Designing a minibinder against a SpoIIAA-like protein

The target is a SpoIIAA-like protein from Desulfobaculum bizertense.

Target sequence: MIERIVLPQNSEALAFRICEKVTKEEYLDVVRPAAEEAFSGDKKIPLFIEVEPGTSFEVAALFEDSFVALKFHGKISRAAFVADEAWIKNTVSVVKTVLRIDAQTFPHEQRLDAIQWVTQ

Starting binder sequence: NEEEEEEYDRRLERAVEKAERVFTELIKEQGMSEEEAEKNAPKIYLGMIMYVARQLKEEEEEEQ

The two are predicted to dock like this:
């Protein structure tokens, strides 16, 4: 499930909470429209993604994420990932390098630090 | 310029569609169950990103 959320004290950030299983339909219905709207201007946008433990992804959802990531990577000022699982940290590290995004992962106990960092 | 941005978007869509076909067939050929594919999601995702980036670069070089 993907849910768009609003960060405290930052109304311009694009933010999501992800749990359970992410489907292609959710990506098309939730993420893609929000990204098209948020990245429509000239200004770079903070991206905040919270991934709950045990979250899994349909492979078809990864295809949609690849399109969104490649299309909008230059429109992202910073990306914070709140997650505890090692596979997410490793993925973010590689994506940071490949797409040249200023991205960091934070454990859930540092969620407020992540919010403060992504909005700088 | 808008024409160049629209052309990039079309190229990106084609590259992603091609990557989807290639990686979907790869998963099928290896006999991955849904659980196995989800376990390998990070590797599949990274492979798709690198594949699409390479496809876009190759198209750019052919235009020169």
């Amino acid at each position: 499930m993907i849910e768009r959320i609003v960060l405290p004290q930052n109304s311009e950030a694009l933010a999501f909470r992800i749990c359970e299983k992410v489907t292609k339909e959710e990506y098309l219905d939730v993420v893609r429209p929000a990204a098209e709207e948020a990245f429509s201007g000239d200004k770079k946008i903070p991206l905040f993604i919270e991934v709950e433990p045990g979250t899994s992804f349909e492979v078809a959802a990864l295809f949609e994420d690849s399109f969104v990531a490649l299309k909008f990577h230059g429109k992202i000022s910073r990306a914070a990932f709140v997650a505890d699982e090692a596979w997410i940290k490793n993925t973010v590290s590689v994506v940071k390098t490949v797409l040249r995004i200023d991205a960091q992962t934070f454990p859930h106990e540092q969620r407020l630090d992540a919010i403060q960092w992504v909005t700088q | 310029n808008e024409e160049e941005e629209e052309e990039y978007d079309r190229r990106l869509e084609r590259a992603v569609e091609k990557a989807e076909r290639v990686f979907t067939e790869l998963i099928k050929e290896q006999g991955m169950s849904e659980e196995e594919a989800e376990k390998n999601a990070p590797k599949i995702y990274l492979g798709m990103i690198m594949y699409v980036a390479r496809q876009l670069k190759e198209e750019e070089e052919e235009e020169q």

All structures here are predictions, and every outcome is computed from their interfaces rather than measured.

The first design makes the swaps E20I in the binder's first helix and I44A in its second, and the predicted effect is negative. Neither version settles into a reliable position on the target, so contacts cannot explain the difference. The starting binder remains the parent sequence, the best so far and the base for the next swaps.

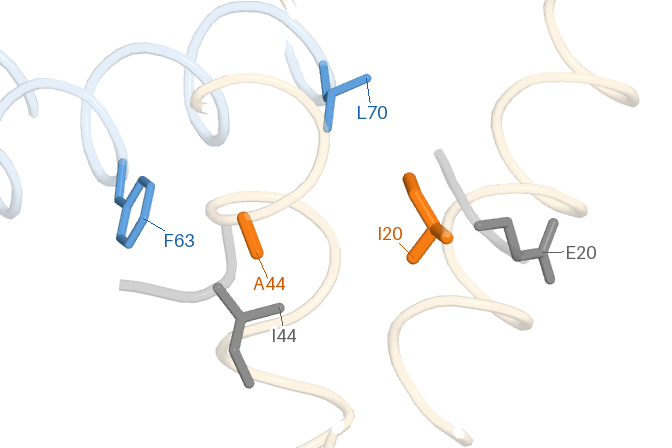
E20I and I44A near target Phe63 and Leu70, with the old binder overlaid on the new pose, old side chains in gray, new ones in orange and target residues in blue. Only one of the repeated predictions is pictured each time, with dashes for its possible hydrogen bonds; only those that persist from model to model count as bonds in the text.

With L12Y and E20L in the first helix and P42L and I49T in the second, the modelled interface deteriorates. The binder's placement is still uncertain, leaving no contacts to interpret, and the swaps are dropped.

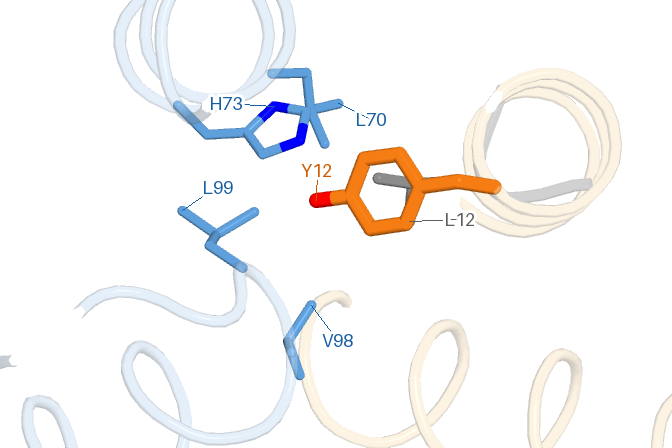
L12Y near target Leu70, His73, Val98 and Leu99, with the old binder overlaid on the new pose.

V16F, alone in the first helix, has a positive predicted effect. The binder now takes up a defined position, with its Phe16 against target Phe63 and Phe67. A large ring probably reaches this aromatic patch better than a short valine, providing an anchor. This design becomes the parent sequence.

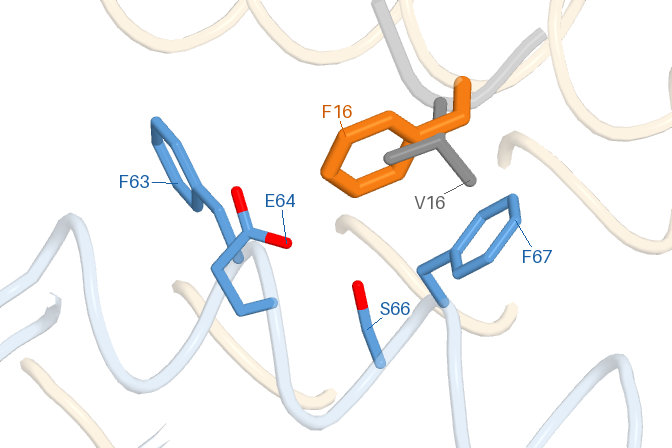
V16F beside target Phe63, Glu64, Ser66 and Phe67.

E38A and Y45R, both in the second helix, have a strongly negative predicted effect. In the parent sequence, binder Glu38 forms a salt bridge with target Lys21, while binder Tyr45 rests against target Leu62, Asp65, Ser66 and Thr91 and hydrogen-bonds to Asp65. After the swaps, the binder cannot be placed reliably. Losing the charge pair or putting arginine on a partly nonpolar surface could each be responsible.

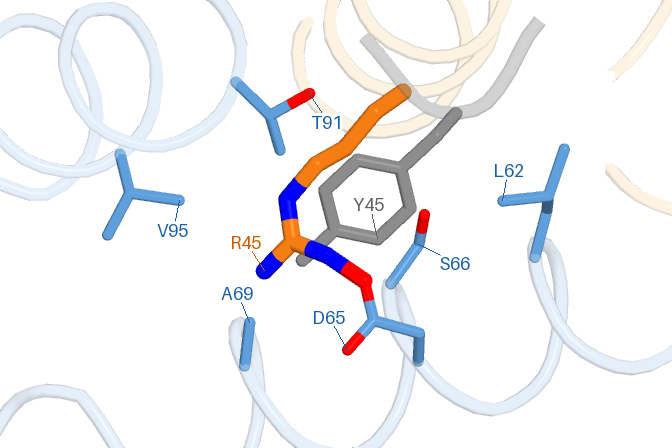
Y45R among target Leu62, Asp65, Ser66, Ala69, Thr91 and Val95.

The modelled interface deteriorates when F16Y is paired with E38W. Binder Tyr16 keeps the aromatic contacts and adds hydrogen bonds to target Glu64 and the nearby backbone. Binder Trp38 lies along target Lys21 and Ser56 to Glu58, bonding to the Phe57 backbone, but cannot form the salt bridge. Binder Ile44 also leaves target Val59. New hydrogen bonds need not pay off, since polar groups must give up water to make them.

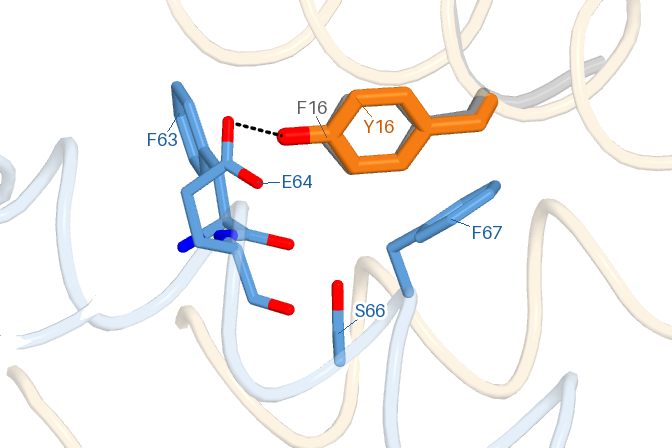
F16Y beside target Phe63, Glu64, Ser66 and Phe67.

For L12Y, F16Y, M48N and V52M together, the predicted effect is negative. Binder Tyr12 retains leucine's contacts with target Leu70 and Lys71 but loses Phe67. On the binder, Tyr16 again bonds to target Glu64, Asn48 bonds to target Ser66, and Met52 spreads from target Leu70 to Ser66 and Phe67. Binder Ile44 again loses target Val59. Extra polarity on a largely hydrophobic face may be the cost, though no single swap can be blamed.

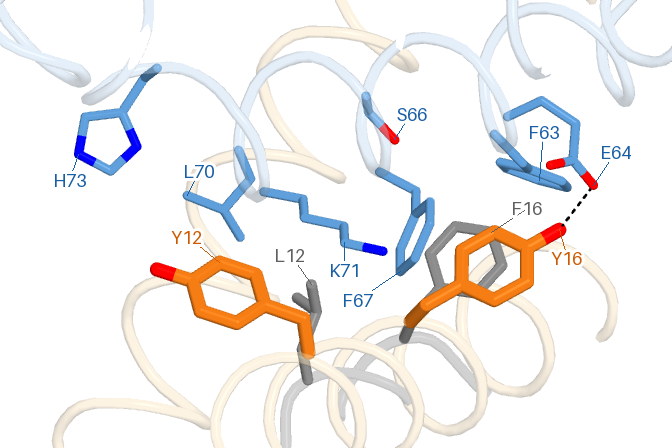
F16Y and L12Y along target Phe63, Phe67, Leu70, Lys71 and His73.

Combining L12Y, E20R, E34Y and E38A makes the modelled interface deteriorate sharply, and no dependable pose remains. E34Y removes a possible repulsion from target Glu58, but the design also replaces binder Leu12, changes the residue beside target Phe63 and gives up the salt bridge to target Lys21. Both designs containing E38A have fared badly, which suggests, without proving, that the bridge matters.

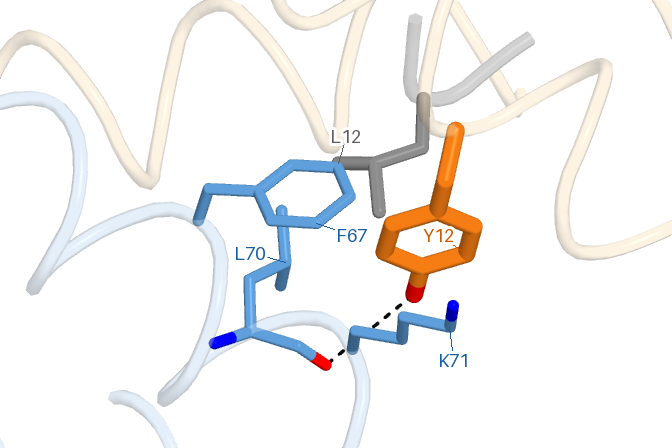
L12Y near target Phe67, Leu70 and Lys71.

With E20Y and I49W, one in each helix, the modelled interface improves greatly. Binder Glu20 touched only target Phe63, whereas Tyr20 meets both Phe63 and Phe67. Binder Trp49 keeps isoleucine's contacts with target Ser66 and Leu99, extends to Val95 and Val98, and hydrogen-bonds to Ser66. Tryptophan seems well suited here, offering a broad nonpolar face and an NH for the serine. Binder Thr24 and Ile27 also reach target Phe63. The two swaps cannot be credited separately, and both enter the parent sequence.

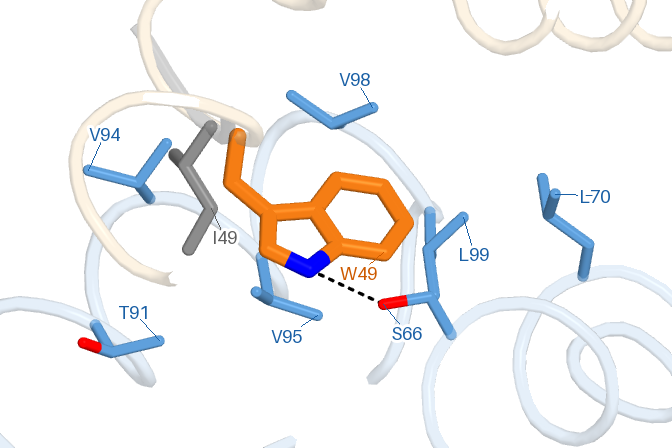
I49W among target Ser66, Val95, Val98 and Leu99, with the old binder overlaid on the new pose.

The predicted effect of L12K alone is strongly negative. Binder Leu12 was nestled against target Leu70, His73 and Leu99. Lysine hydrogen-bonds to His73 and touches Val98 but loses both leucines. This first-helix site appears to need hydrophobic packing, for which a charged group and a hydrogen bond are a poor substitute.

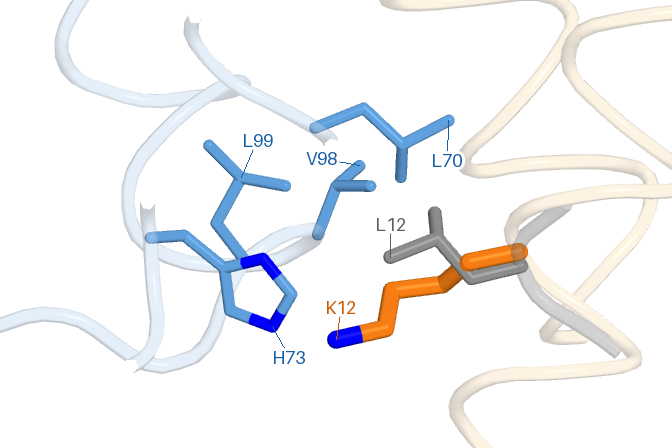
L12K beside target Leu70, His73, Val98 and Leu99.

A37G, E38D, L46A and M48P all alter the second helix, and the modelled interface deteriorates badly. Binder Gly37 gains a backbone hydrogen bond with target Phe57, but the shorter Asp38 no longer pairs with target Lys21. Binder Ala46 loses target Asn90, and Pro48 only grazes target Phe63. Glycine and proline also tend to destabilize helices, which may add to the damage.

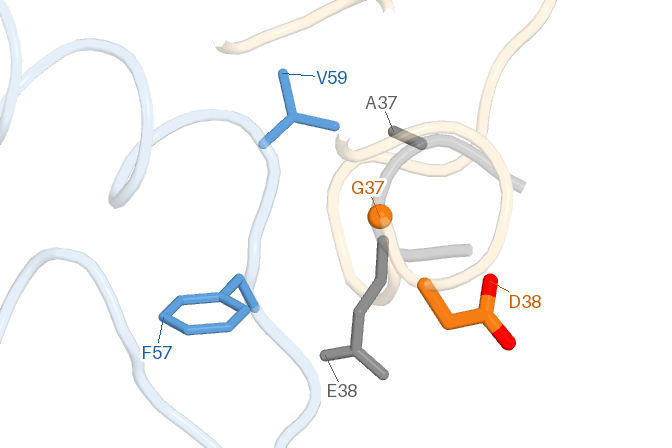
E38D and A37G near target Phe57 and Val59, with the old binder overlaid on the new pose.

P42Q with A53T, also in the second helix, has a negative predicted effect. Binder residue 42 still rests on target Trp87, and residue 53 still just brushes target Val94 and Val98. Elsewhere, binder Leu46 gains target Val94 and binder Glu38 loses target Ser56. These small shifts do not clearly explain the outcome.

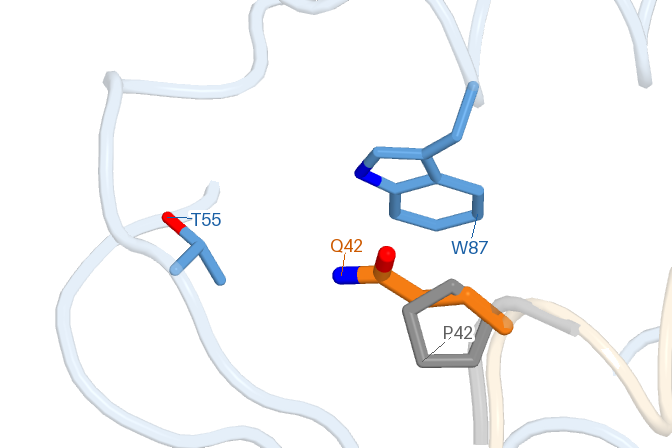
P42Q near target Thr55 and Trp87.

Under Y20G, the modelled interface deteriorates. Glycine has no side chain to cover target Phe63 and Phe67, and the binder's neighbouring residues suffer too, with Phe16 losing Phe67 and Thr24 losing Phe63. This single swap shows that Tyr20 contributes in the model, probably through ring packing and perhaps by keeping the helix steadier than glycine does.

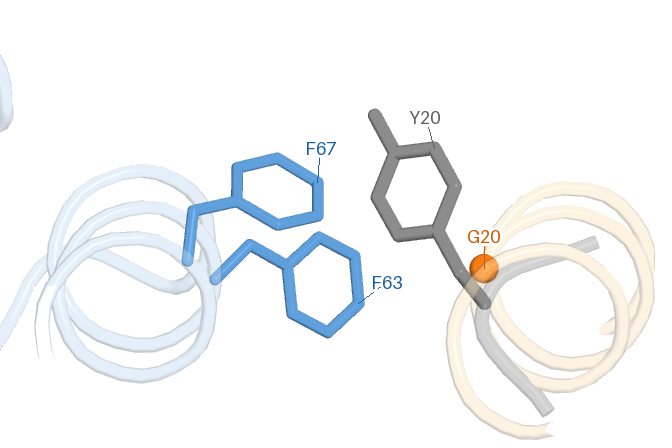
Y20G beside target Phe63 and Phe67.

A37K, Y45I, M48F and E63A together have a positive predicted effect. Binder Lys37 lies against target Val59, which alanine hardly reached. Binder Ile45 gives up tyrosine's hydrogen bond to target Asp65 and its contact with Thr91, but keeps Leu62 and adds Phe63 and Trp87. Binder Phe48 replaces methionine against target Phe63, while binder residue 63 has no lasting contact before or after. Better nonpolar coverage is a plausible cause, though no swap is isolated. All four join the parent sequence.

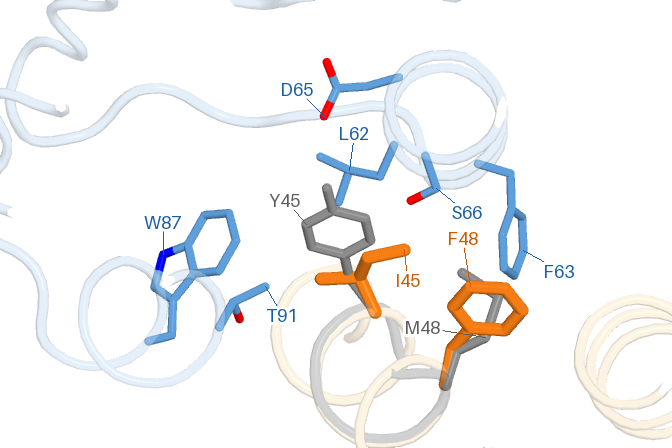
Y45I and M48F among target Leu62, Phe63, Asp65, Ser66, Trp87 and Thr91.

The swaps Y8F, I44N, V52E and L56M have a strongly negative predicted effect, and the pose becomes uncertain. Y8F removes the hydroxyl that bonded to the backbone of target Val98, and I44N puts a polar group where isoleucine met target Val59 and Phe63. Binder residues 52 and 56 only skimmed Val98, but V52E brings a charge near it. Any of these changes could contribute.

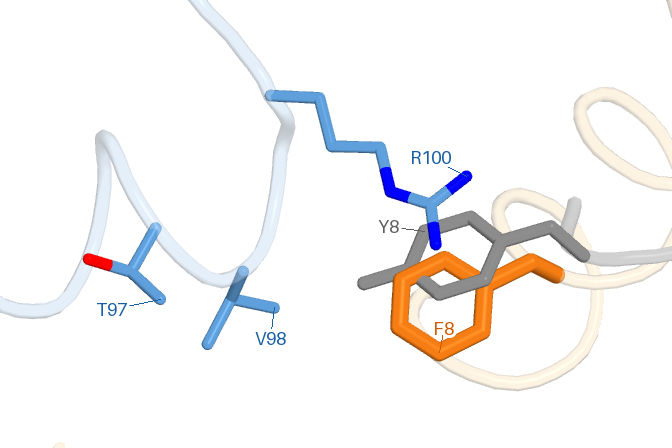
Y8F near target Thr97, Val98 and Arg100, with the variant overlaid on the earlier design's pose.

L46F leaves the modelled interface essentially unchanged. Binder Phe46 keeps leucine's contacts with target Asn90 and Thr91 and adds Val94. This second-helix position seems to accept extra bulk without rewarding it, so the parent sequence keeps leucine.

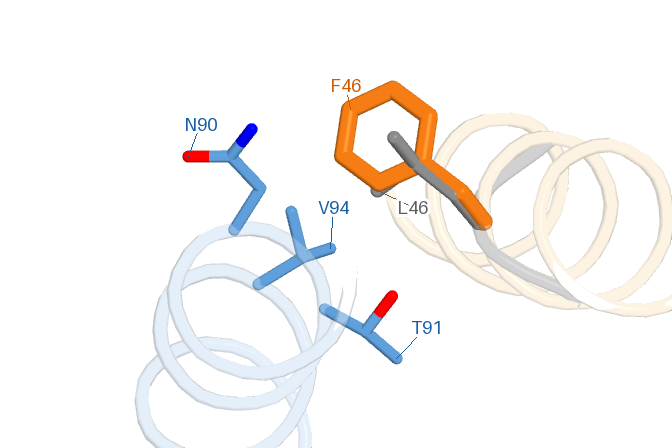
L46F beside target Asn90, Thr91 and Val94.

With F16V, Y20H, W49M and V52A, the modelled interface deteriorates steeply. Binder Val16 loses target Ser66, although His20 still meets target Phe63 and Phe67. Binder Met49 holds on to target Val94 and Val95 but loses Val98, Leu99 and the hydrogen bond to Ser66, and binder Ala52 makes no stable contact. Shrinking several side chains at once probably leaves the surface poorly filled.

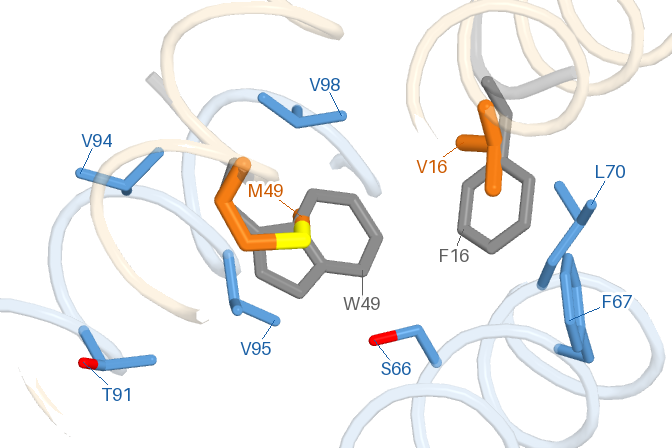
W49M and F16V among target Ser66, Phe67, Leu70, Val94, Val95 and Val98.

The best design overall therefore carries V16F, E20Y, A37K, Y45I, M48F, I49W and E63A. Its predicted interface is confidently placed and far better than that of the starting binder.

Final binder sequence: NEEEEEEYDRRLERAFEKAYRVFTELIKEQGMSEEEKEKNAPKIILGFWMYVARQLKEEEEEAQ

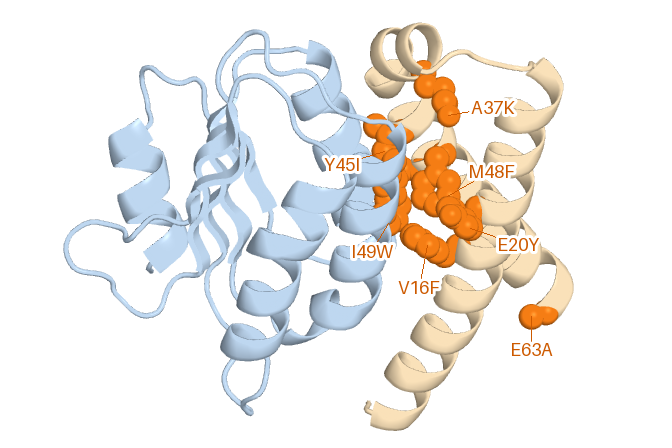
The final complex, with the target in pale blue, the binder in pale orange and side chains that differ from the start as orange spheres.

The predictions favor a binder that covers this target's hydrophobic face with both helices. In the first helix, they favor leucine at 12 against target Leu70 and Leu99, and aromatic rings at 16 and 20 over target Phe67 and Phe63. These positions have support from single swaps. In the second helix, on evidence from combined swaps, they favor tryptophan at 49 between target Ser66 and the Val94 to Leu99 stretch, and nonpolar side chains at 44, 45 and 48 around target Phe63. Either leucine or phenylalanine serves at 46.

The favored design keeps its other polar contacts toward the edges, with binder Glu38 paired to target Lys21, binder Tyr8 bonded to the target Val98 backbone and binder Asp9 bonded to target His73. The predictions argue against lysine at 12 and glycine at 20 and, less directly, against shrinking the aromatic anchors, losing the salt bridge, putting proline at 48 or trading hydrophobic packing for extra hydrogen bonds.